Interviewer: The target is an ABC transporter substrate-binding protein from Comamonadaceae, possibly only one domain of it. Such proteins typically capture a small molecule and deliver it to a transporter in the membrane. The binder is a nanobody of 126 residues.
Target sequence: MTAHQPSKRQWIKGAAATVGTLAVAPQLWAQGSSAAPVRIGYAIARTGPWAAGAQVSQEPNYLLWAEQVNAAGDLSVKGTKRPIELIGYDDRSETETCVRTYEKLMGSDKVDLILPPWGSGANFAIAPLANRFGYPLLAPTALSRKLIDM
Starting nanobody: QVQLVESGGGLVQAGGSLRLSCAASGRTISRYSVGWFRQAQGKEREFVATISWSRGSTYYTNSVKGRFTISRDDATNTVYLQMNSLKPEDTAIYYCAAVVGFTGPELTPTIPYLYWGQGTQVTVSS

Predicted structure:
């Protein structure tokens, strides 16, 4: 009946790899700090011709929102409070850079959620990509009805 | 809701050292990435160093690498900038700033940090 439970696969990963001899430090670190953050990624114009518009309201509003949520006791995710960590990149006002950055955020970094870039064109360009990776694209100030219907 | 107060500035001879402190109140700084910026008279504010909150990663502008060290003490809610081997070109008003999230080396002064200190003057005489 001992169905080889310790399929170390499952455990290991919690177990053997973490026991990589520094189990004490990782455990204390994970225990002594807040719960793992909800990682929310985006690209937005910080330089280039669109930067002034994006920096007047959209990115500051993202930052203020994350601050307010964390100050009010973090997000409750399935009963666990997790703070927001924003992961923002400058797309340099270039749609191609924006698309590549969202591909990185969703495909390589594997963030938990995304926020929209600046401008209808950039949002239109990334919407199909977000759909393919299975990420909802929240309704930003620049989002059009078409993006919602995708 | 977070107030930041810099201290530790002053007049120092070239080659000397100073340690700047950024004391936070209102909220624990452990949930913020904290950056140091400086502005010399007649120049744009420039990035100096940052320490991220989730991994403790540090980044420095090239002109201070090897001379400046940023660190944080979450127990005292304070971030430090240890400045060694100071040069006259390090003369500036030094500001700390805090933001929720990533503040890696591509962070620029145009990014709206949520909280800024009032600054502390560092003057390095030759």
């Amino acid at each position: 009946m001992t169905a080889h439970q310790p399929s170390k696969r499952q455990w290991i990963k919690g177990a053997a790899a973490t026991v990589g001899t520094l189990a004490v430090a990782p455990q204390l670190w994970a225990q002594g700090s807040s719960a793992a953050p909800v990682r929310i990624g985006y690209a937005i114009a910080r330089t280039g011709p669109w930067a002034a518009g994006a920096q007047v309201s959209q990115e500051p509003n993202y930052l203020l929102w994350a601050e307010q949520v964390n100050a009010a006791g973090d997000l409750s995710v399935k009963g666990t409070k997790r703070p927001i960590e924003l992961i923002g990149y400058d797309d340099r006002s270039e749609t191609e850079t924006c698309v590549r950055t969202y591909e990185k955020l969703m495909g390589s970094d594997k963030v938990d959620l995304i926020l929209p870039p600046w401008g209808s064109g950039a949002n239109f360009a990334i919407a199909p990509l977000a759909n393919r990776f299975g990420y909802p694209l929240l309704a930003p100030t620049a989002l059009s009805r078409k993006l919602i219907d995708m | 809701q977070v107030q930041l107060v810099e201290s530790g500035g002053g007049l120092v001879q070239a080659g000397g050292s100073l340690r700047l402190s950024c004391a936070a109140s209102g909220r624990t700084i452990s949930r913020y990435s904290v950056g140091w910026f400086r502005q010399a008279q007649g120049k744009e504010r420039e990035f100096v160093a940052t320490i991220s909150w989730s991994r403790g990663s540090t980044y420095y502008t090239n002109s201070v690498k090897g001379r400046f060290t940023i660190s944080r003490d979450d127990a005292t809610n304070t971030v430090y900038l240890q400045m060694n081997s100071l040069k006259p070109e390090d003369t500036a008003i030094y500001y700390c700033a805090a933001v929720v999230g990533f503040t890696g080396p591509e962070l620029t002064p145009t990014i709206p940090y949520l909280y800024w200190g009032q600054g502390t003057q560092v003057t390095v005489s030759s």
Which part of the target does the binder use, and how firm is the evidence?

Designer: The site pairs a helix, running from target Gln55 to Asn70, with a strand from Ile84 to Asp90. Loops add target Pro37, Arg46, Asp74 and Pro83. So there is a greasy patch around Leu63, acids at Glu67, Asp74 and Glu85, and a positive charge at Arg46. In the starting model, binder Arg31 and Tyr32 in CDR1 meet Asp74 and Glu67, Trp53 and Ser54 in CDR2 meet the Glu85 region, and CDR3 covers the helix. Nobody has measured any affinity here; the structures and the binding outcomes are all computed. Numbers simply count along each chain.

Interviewer: The first variant carries Trp53Gln in CDR2 and Thr110Asn, Ile111Trp and Tyr115Asn in CDR3. What is the expected binding outcome?

Designer: Probably diminished binding, by a large margin, for Trp53Gln, Thr110Asn, Ile111Trp and Tyr115Asn together. In the start, Trp53 lies against target Pro37, Pro83 and Glu85, Ile111 against Arg46, and Tyr115 both touches and hydrogen-bonds Glu67. Thr110 makes only slight contact. The variant's model is too uncertain to show replacements for these. Losing two aromatic side chains may contribute, but the four substitutions can't be separated. The start remains the running best.

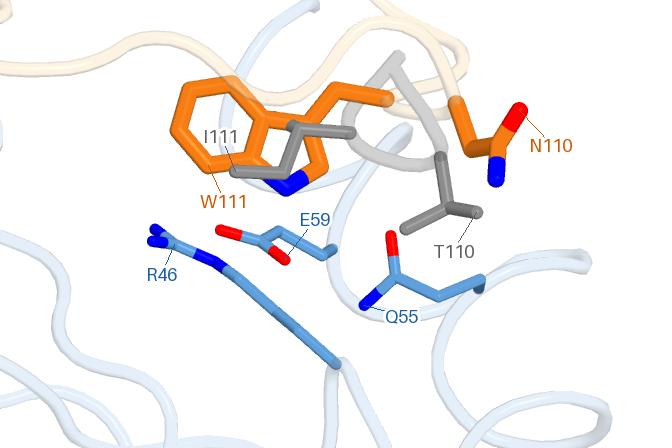
Ile111Trp and Thr110Asn near target Arg46, Gln55 and Glu59, with the variant laid onto the earlier pose; old side chains are gray, new ones orange and target residues blue. Only one of the repeated predictions is pictured each time, with dashes for its possible hydrogen bonds; only those that persist from model to model count as bonds in the text.

Interviewer: Next, Tyr32Ile in CDR1 joins Gly101Leu, Ile111Pro and Tyr115Ile in CDR3. Is complex formation favoured or disfavoured?

Designer: Disfavoured, according to the prediction, for Tyr32Ile, Gly101Leu, Ile111Pro and Tyr115Ile as a set. Tyr32 and Tyr115 each hydrogen-bond and pack against target Glu67 in the start. Isoleucine's side chain cannot form hydrogen bonds, so losing both tyrosines plausibly hurts. Gly101 lies near target Glu85 and Leu86, and Ile111 rests on Arg46. No dependable new contacts emerge, and the set doesn't reveal which change matters most. The start stays in place.

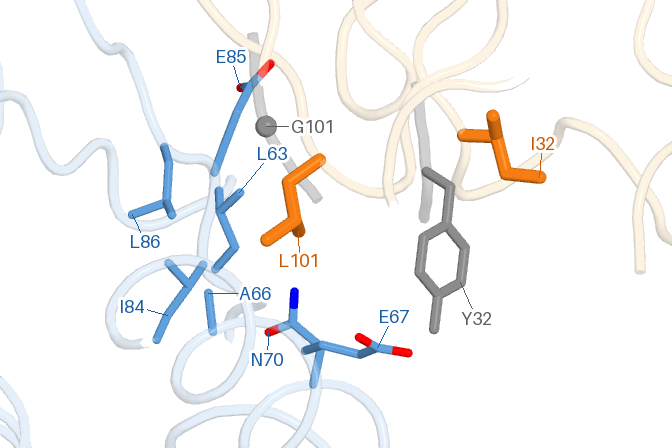
Gly101Leu and Tyr32Ile, shown with target Leu63, Ala66, Glu67, Asn70, Ile84, Glu85 and Leu86.

Interviewer: Now a pair, Tyr32Phe in CDR1 and Ser54Asn in CDR2. Does this variant bind more tightly than the running best?

Designer: Yes, more tightly, the prediction says, for Tyr32Phe with Ser54Asn. Phe32 gives up the hydrogen bond to target Glu67 but still packs there, while Asn54 keeps the hydrogen bond to Glu85 that Ser54 makes. The whole pose shifts: the backbone of Gly101 now bonds to that of target Leu86, and Phe102 reaches Leu63 and Leu86, though Trp53 loses Pro83. Those gains may outweigh the losses, but neither substitution can claim them alone. Both carry forward.

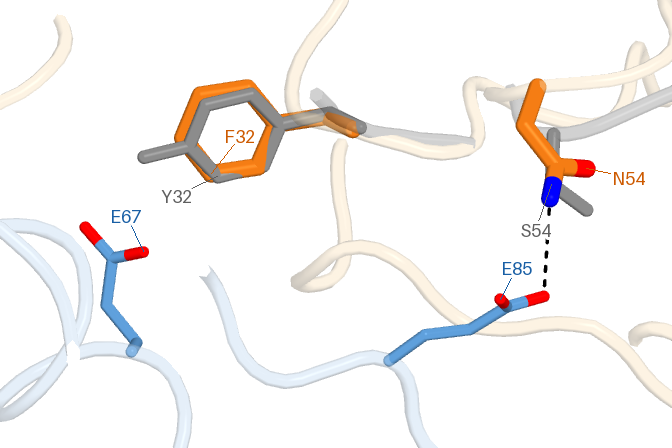
Ser54Asn and Tyr32Phe beside target Glu67 and Glu85, with the old binder laid onto the new pose.

Interviewer: Leu114Lys, late in CDR3, comes alone. What is the expected outcome?

Designer: Leu114Lys probably diminishes binding. Leu114 packs on target Leu63, Leu64 and Glu67; the model gives no reliable contacts for Lys114. The lysine's charge could suit Glu67, but it probably doesn't make up for the greasy contact with the two leucines. Leu114 stays.

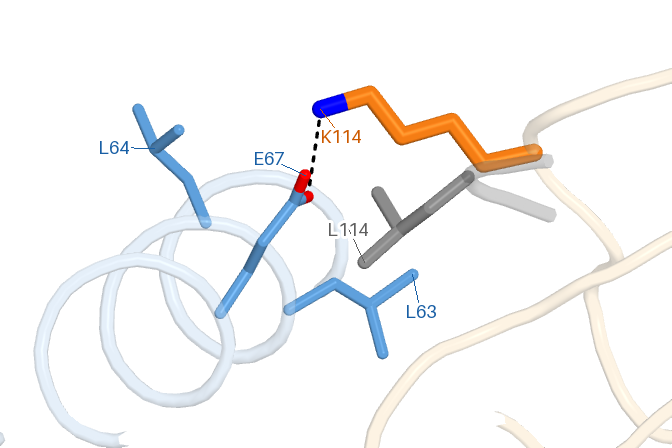
Leu114Lys, with target Leu63, Leu64 and Glu67.

Interviewer: The same position takes arginine next, in Leu114Arg, alongside Thr103Val, also in CDR3. Favoured or disfavoured?

Designer: Disfavoured, on the computed ranking, for Thr103Val plus Leu114Arg. Arg114 does form a salt bridge with target Glu67, but contact with Leu63 and Leu64 disappears. Val103 keeps the backbone bond to Leu86 and touches Glu85, yet loses the hydrogen bond to Glu85, which valine's side chain cannot make. The pose moves too, with Trp53 regaining Pro83 and Phe102 leaving Leu86. Either substitution could be the cause, and neither is kept.

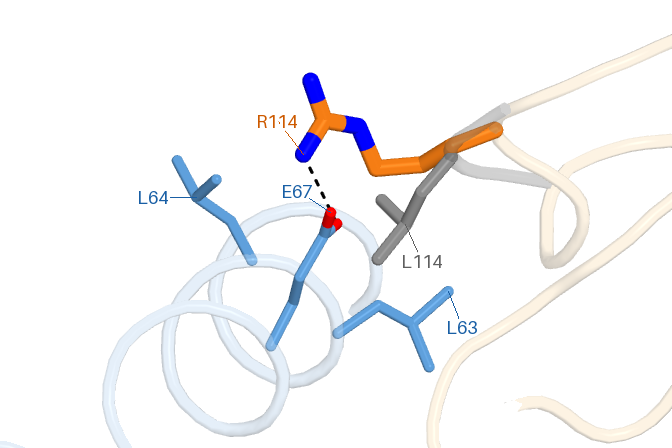
Leu114Arg, with target Leu63, Leu64 and Glu67.

Interviewer: Then Asn54Ser in CDR2, with Val100Tyr, Thr103Val and Thr110Ser in CDR3. Does it bind more tightly than the running best?

Designer: No, far less tightly, by prediction, with Asn54Ser, Val100Tyr, Thr103Val and Thr110Ser combined. Asn54 and Thr103 both hydrogen-bond target Glu85 in the running best, and Val100 packs on Leu63, Ala66 and Glu67. Thr110 hardly matters to the contacts. The bulk of Tyr100 may be hard to fit against the helix, but the variant's placement is unclear and the blame is shared. The running best is unchanged.

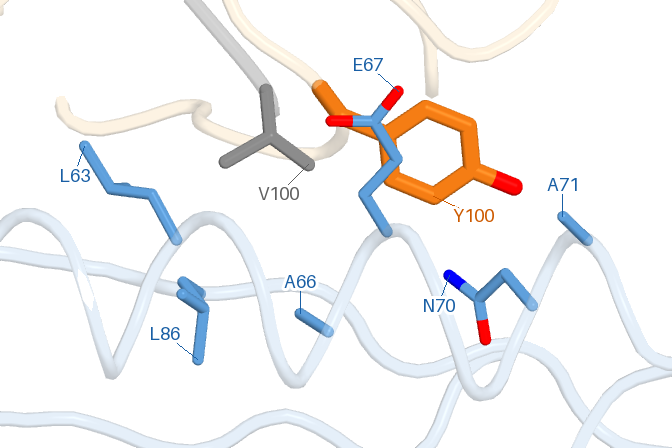
Val100Tyr, with target Leu63, Ala66, Glu67, Asn70, Ala71 and Leu86.

Interviewer: Another set of four: Phe32Tyr in CDR1, Ser57Thr in CDR2, and Pro109Glu and Leu114Arg in CDR3. What is the expected outcome?

Designer: Probably improved binding, and by a wide margin, for Phe32Tyr, Ser57Thr, Pro109Glu and Leu114Arg together. Here Arg114 keeps its packing on target Leu63 while adding a salt bridge to Glu67, opposite charges that plausibly help. Trp53 also regains Pro83. Yet Tyr32 only grazes Glu67, Arg27 loses its own salt bridge there, and Val99 leaves Leu63. Residues 57 and 109 have no steady target contact before or after, so the contacts don't explain what they do. All four carry forward, with no single one credited.

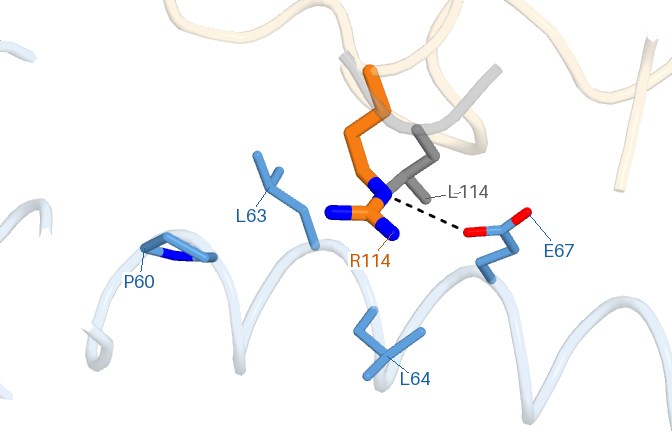
Leu114Arg, with target Pro60, Leu63, Leu64 and Glu67.

Interviewer: Val100Ile in CDR3, on its own. Is complex formation favoured or disfavoured?

Designer: Favoured, in the model's view: Val100Ile beats the running best. Val100 packs on target Glu67 and Asn70; Ile100 covers those and also Leu63 and Ala66. The slightly larger greasy side chain probably fills this part of the helix better. Around it, Tyr32 regains its hydrogen bond and packing at Glu67, and Val99 returns to Leu63. As the only change, Val100Ile earns the credit and is kept.

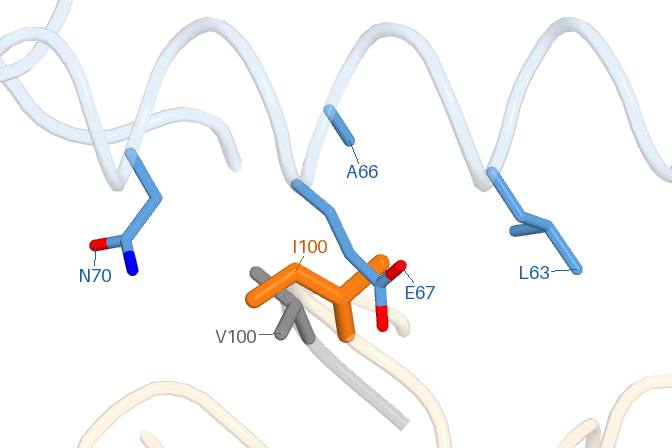
Val100Ile, with target Leu63, Ala66, Glu67 and Asn70.

Interviewer: Next come Asn54Ser in CDR2 and Thr103Ile, Tyr113Lys and Arg114Ile in CDR3. Does that variant bind more tightly?

Designer: No, much less tightly, as predicted for Asn54Ser, Thr103Ile, Tyr113Lys and Arg114Ile. Asn54 and Thr103 hydrogen-bond target Glu85, and isoleucine's side chain at 103 cannot do so. Arg114 now rests on Pro60 and Leu63, while Tyr113 has no steady contact to lose. The new arrangement can't be read with confidence, so the damage can't be assigned. Nothing is kept.

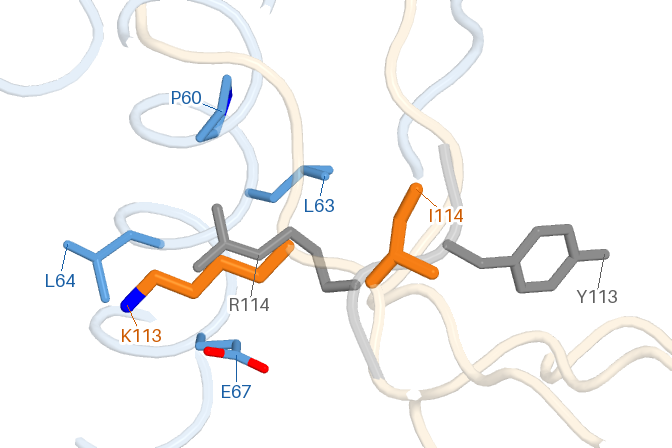
Arg114Ile and Tyr113Lys near target Pro60, Leu63, Leu64 and Glu67, with the variant laid onto the earlier pose.

Interviewer: Pro112Lys, a single substitution in CDR3. What is the expected outcome?

Designer: Pro112Lys probably diminishes binding, and severely. Pro112 makes only light contact with target Arg46 and Leu63, so the contacts alone don't account for so large a drop. One likely factor is charge: lysine brings a second positive group close to Arg46. Pro112 stays.

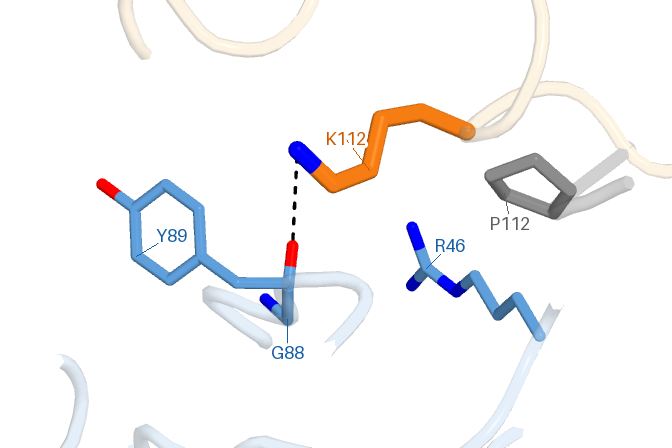
Pro112Lys, with target Arg46, Gly88 and Tyr89.

Interviewer: Phe102Arg, also alone and also in CDR3. Favoured or disfavoured?

Designer: Strongly disfavoured, the calculation suggests, for Phe102Arg. Phe102 packs on target Arg46 and Gly88. Arginine swaps an uncharged aromatic for a positive charge beside another positive charge, which probably repels. No trustworthy contacts appear for Arg102, and Phe102 remains.

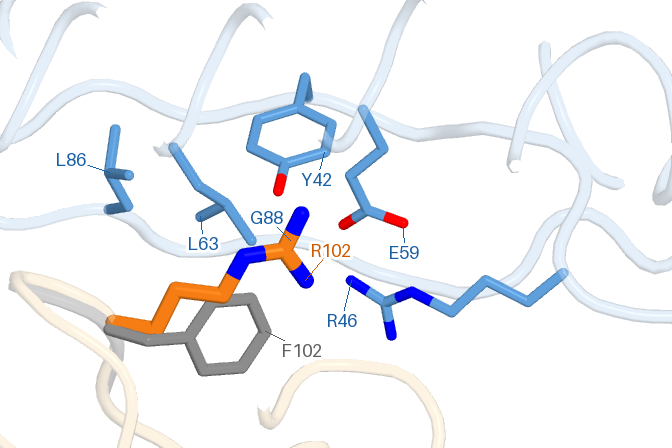
Phe102Arg near target Tyr42, Arg46, Glu59, Leu63, Leu86 and Gly88, with the variant laid onto the earlier pose.

Interviewer: Four CDR3 substitutions now: Gly101Leu, Phe102Trp, Thr103Lys and Ile111Trp. Does this variant bind more tightly than the running best?

Designer: No, far less tightly, if the prediction holds, for Gly101Leu, Phe102Trp, Thr103Lys and Ile111Trp. The backbones of Gly101 and Thr103 both bond to that of target Leu86, Phe102 packs on Arg46 and Gly88, and Ile111 packs on Arg46 and Gln55. Three neighbouring residues change at once, mostly to bulkier ones, which may disturb this stretch. The model can't say where they settle, or which does the harm. The running best holds.

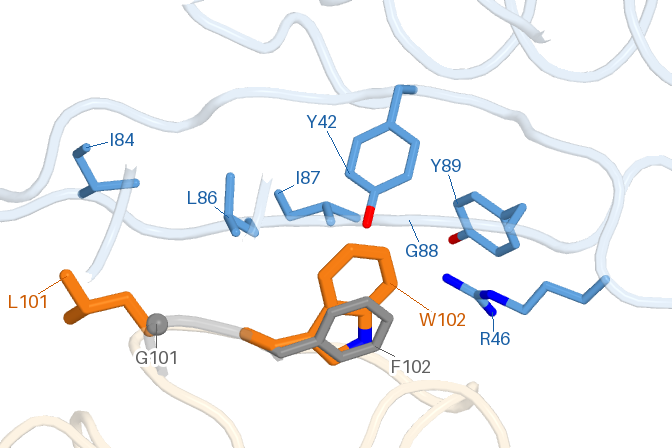
Phe102Trp and Gly101Leu near target Tyr42, Arg46, Ile84, Leu86, Ile87, Gly88 and Tyr89, with the variant laid onto the earlier pose.

Interviewer: Arg31Pro in CDR1, Asn54Asp in CDR2, and Phe102Tyr and Thr103Leu in CDR3. What is the expected outcome?

Designer: Probably much diminished binding for Arg31Pro, Asn54Asp, Phe102Tyr and Thr103Leu. Arg31 has a salt bridge with target Asp74 and a hydrogen bond to Asn70, and proline has no charge to offer. Asp54 would also place a negative charge near Glu85, where Asn54 makes a hydrogen bond. Those are plausible costs, though the set hides their shares and gives Tyr102 no fair test. All four are dropped.

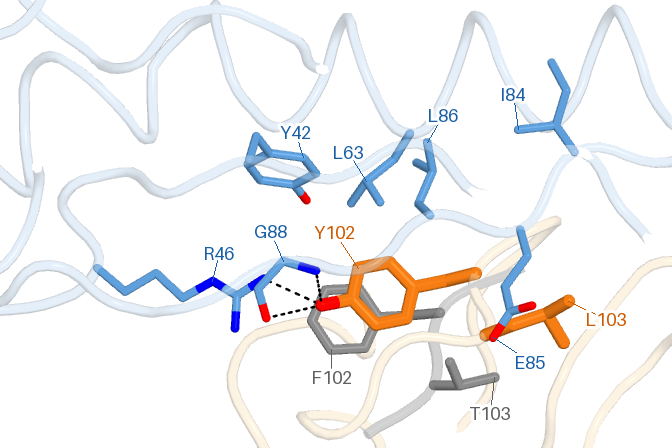
Phe102Tyr and Thr103Leu, with target Tyr42, Arg46, Leu63, Ile84, Glu85, Leu86 and Gly88.

Interviewer: Asn54Ser in CDR2, then Ile100Val, Glu106Asp and Arg114Leu in CDR3. Favoured or disfavoured?

Designer: Heavily disfavoured, on the predicted ranking, for Asn54Ser, Ile100Val, Glu106Asp and Arg114Leu. This model is clear enough to read. Asp106 keeps the salt bridge to target Arg46 but loses Tyr89 and Asp90, including a hydrogen bond to the backbone of Asp90; its shorter side chain may explain that. Val100 retreats to Glu67 alone, Ser54 has only faint contact near Glu85, and Leu114 packs on Leu63 and Leu64. Arg31 also loses Asn70. The loss is collective, and the running best stands.

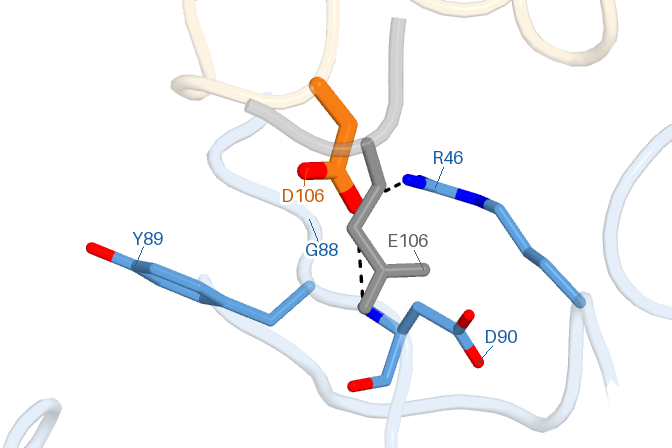
Glu106Asp, with target Arg46, Gly88, Tyr89 and Asp90.

Interviewer: A pair, Arg31Tyr in CDR1 and Val99Tyr in CDR3. Does it bind more tightly?

Designer: No, far less tightly, the modelling indicates, for Arg31Tyr with Val99Tyr. Tyrosine removes the positive charge that Arg31 sets against target Asp74, a probable cost. Val99 packs on Leu63, and a much larger side chain may not fit there. Neither new contact can be placed with confidence, nor can the two effects be separated. Both originals stay.

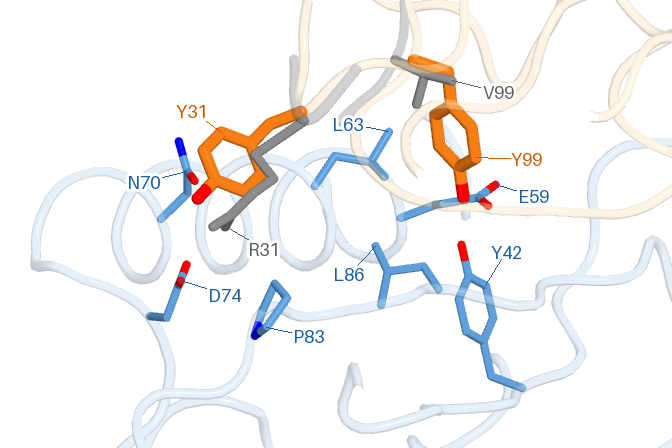
Arg31Tyr and Val99Tyr near target Tyr42, Glu59, Leu63, Asn70, Asp74, Pro83 and Leu86, with the variant laid onto the earlier pose.

Interviewer: And Arg31Leu in CDR1 with Ile100Met, Glu106Leu and Ile111Tyr in CDR3?

Designer: Binding is probably much diminished by Arg31Leu, Ile100Met, Glu106Leu and Ile111Tyr. Two charged residues become greasy, so the salt bridges from Arg31 to target Asp74 and from Glu106 to Arg46 have no equivalent, a likely penalty. Ile100 and Ile111 also give up established packing, on the helix and on Arg46 and Gln55. The four remain entangled, and the running best is unchanged.

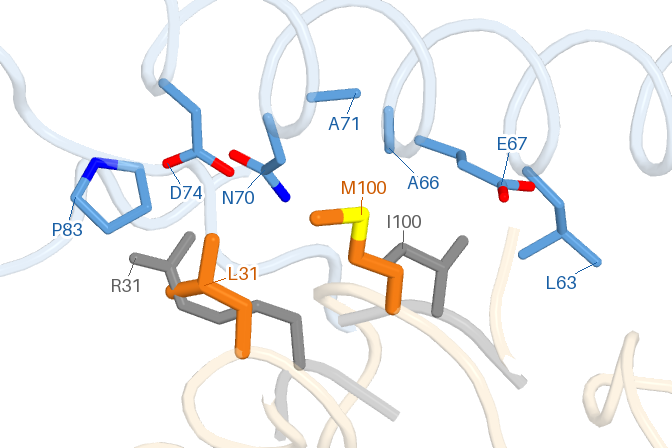
Ile100Met and Arg31Leu, with target Leu63, Ala66, Glu67, Asn70, Ala71, Asp74 and Pro83.

Interviewer: So which design finishes on top?

Designer: The one that gains Val100Ile. Relative to the start it carries Ser54Asn, Ser57Thr, Val100Ile, Pro109Glu and Leu114Arg, with Tyr32 back to its original identity, and it is predicted to bind far better than the start.
Final nanobody: QVQLVESGGGLVQAGGSLRLSCAASGRTISRYSVGWFRQAQGKEREFVATISWNRGTTYYTNSVKGRFTISRDDATNTVYLQMNSLKPEDTAIYYCAAVIGFTGPELTETIPYRYWGQGTQVTVSS

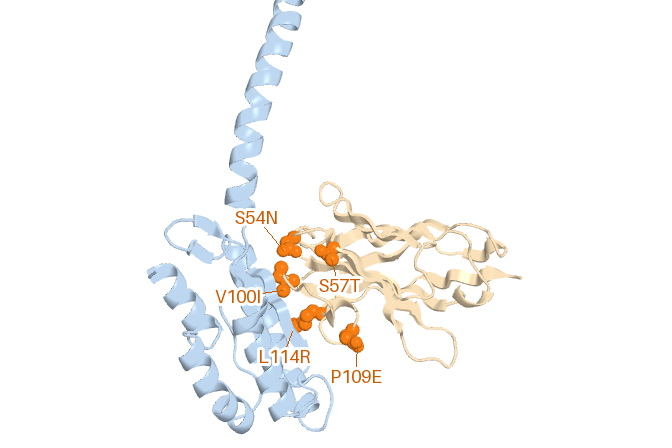
The whole final complex, target pale blue and binder pale orange, with the side chains that differ from the start as orange spheres.

Interviewer: What does this target want from a binder?

Designer: The predictions favor matching each patch in kind. Against the helix, position 100 wants a mid-sized greasy side chain: isoleucine beats valine in a clean comparison, while tyrosine and methionine appear only in losing sets. Val99 is best left small. Near target Arg46, keep Phe102 and Pro112, since a positive charge at either is costly by itself. Glu106 suits Arg46 and the strand's end, and its full length seems useful.

For the target's acids, Arg31 answers Asp74, and Tyr32 and Tyr115 answer Glu67; position 32 tolerates phenylalanine in one improving pair. Asn54 and Thr103 hydrogen-bond Glu85, and every set that replaces either one loses, though none isolates them. Trp53, Gly101 and Ile111 deserve the same cautious protection.

Position 114 is the subtle one. Lysine alone loses, and arginine loses in one set but wins in another, where it keeps hold of Leu63. In the final model Arg114 packs on Pro60 and Leu63, and its salt bridge to Glu67 is no longer listed, so charge there shouldn't come at the expense of greasy contact. The roles of Thr57 and Glu109 stay unexplained.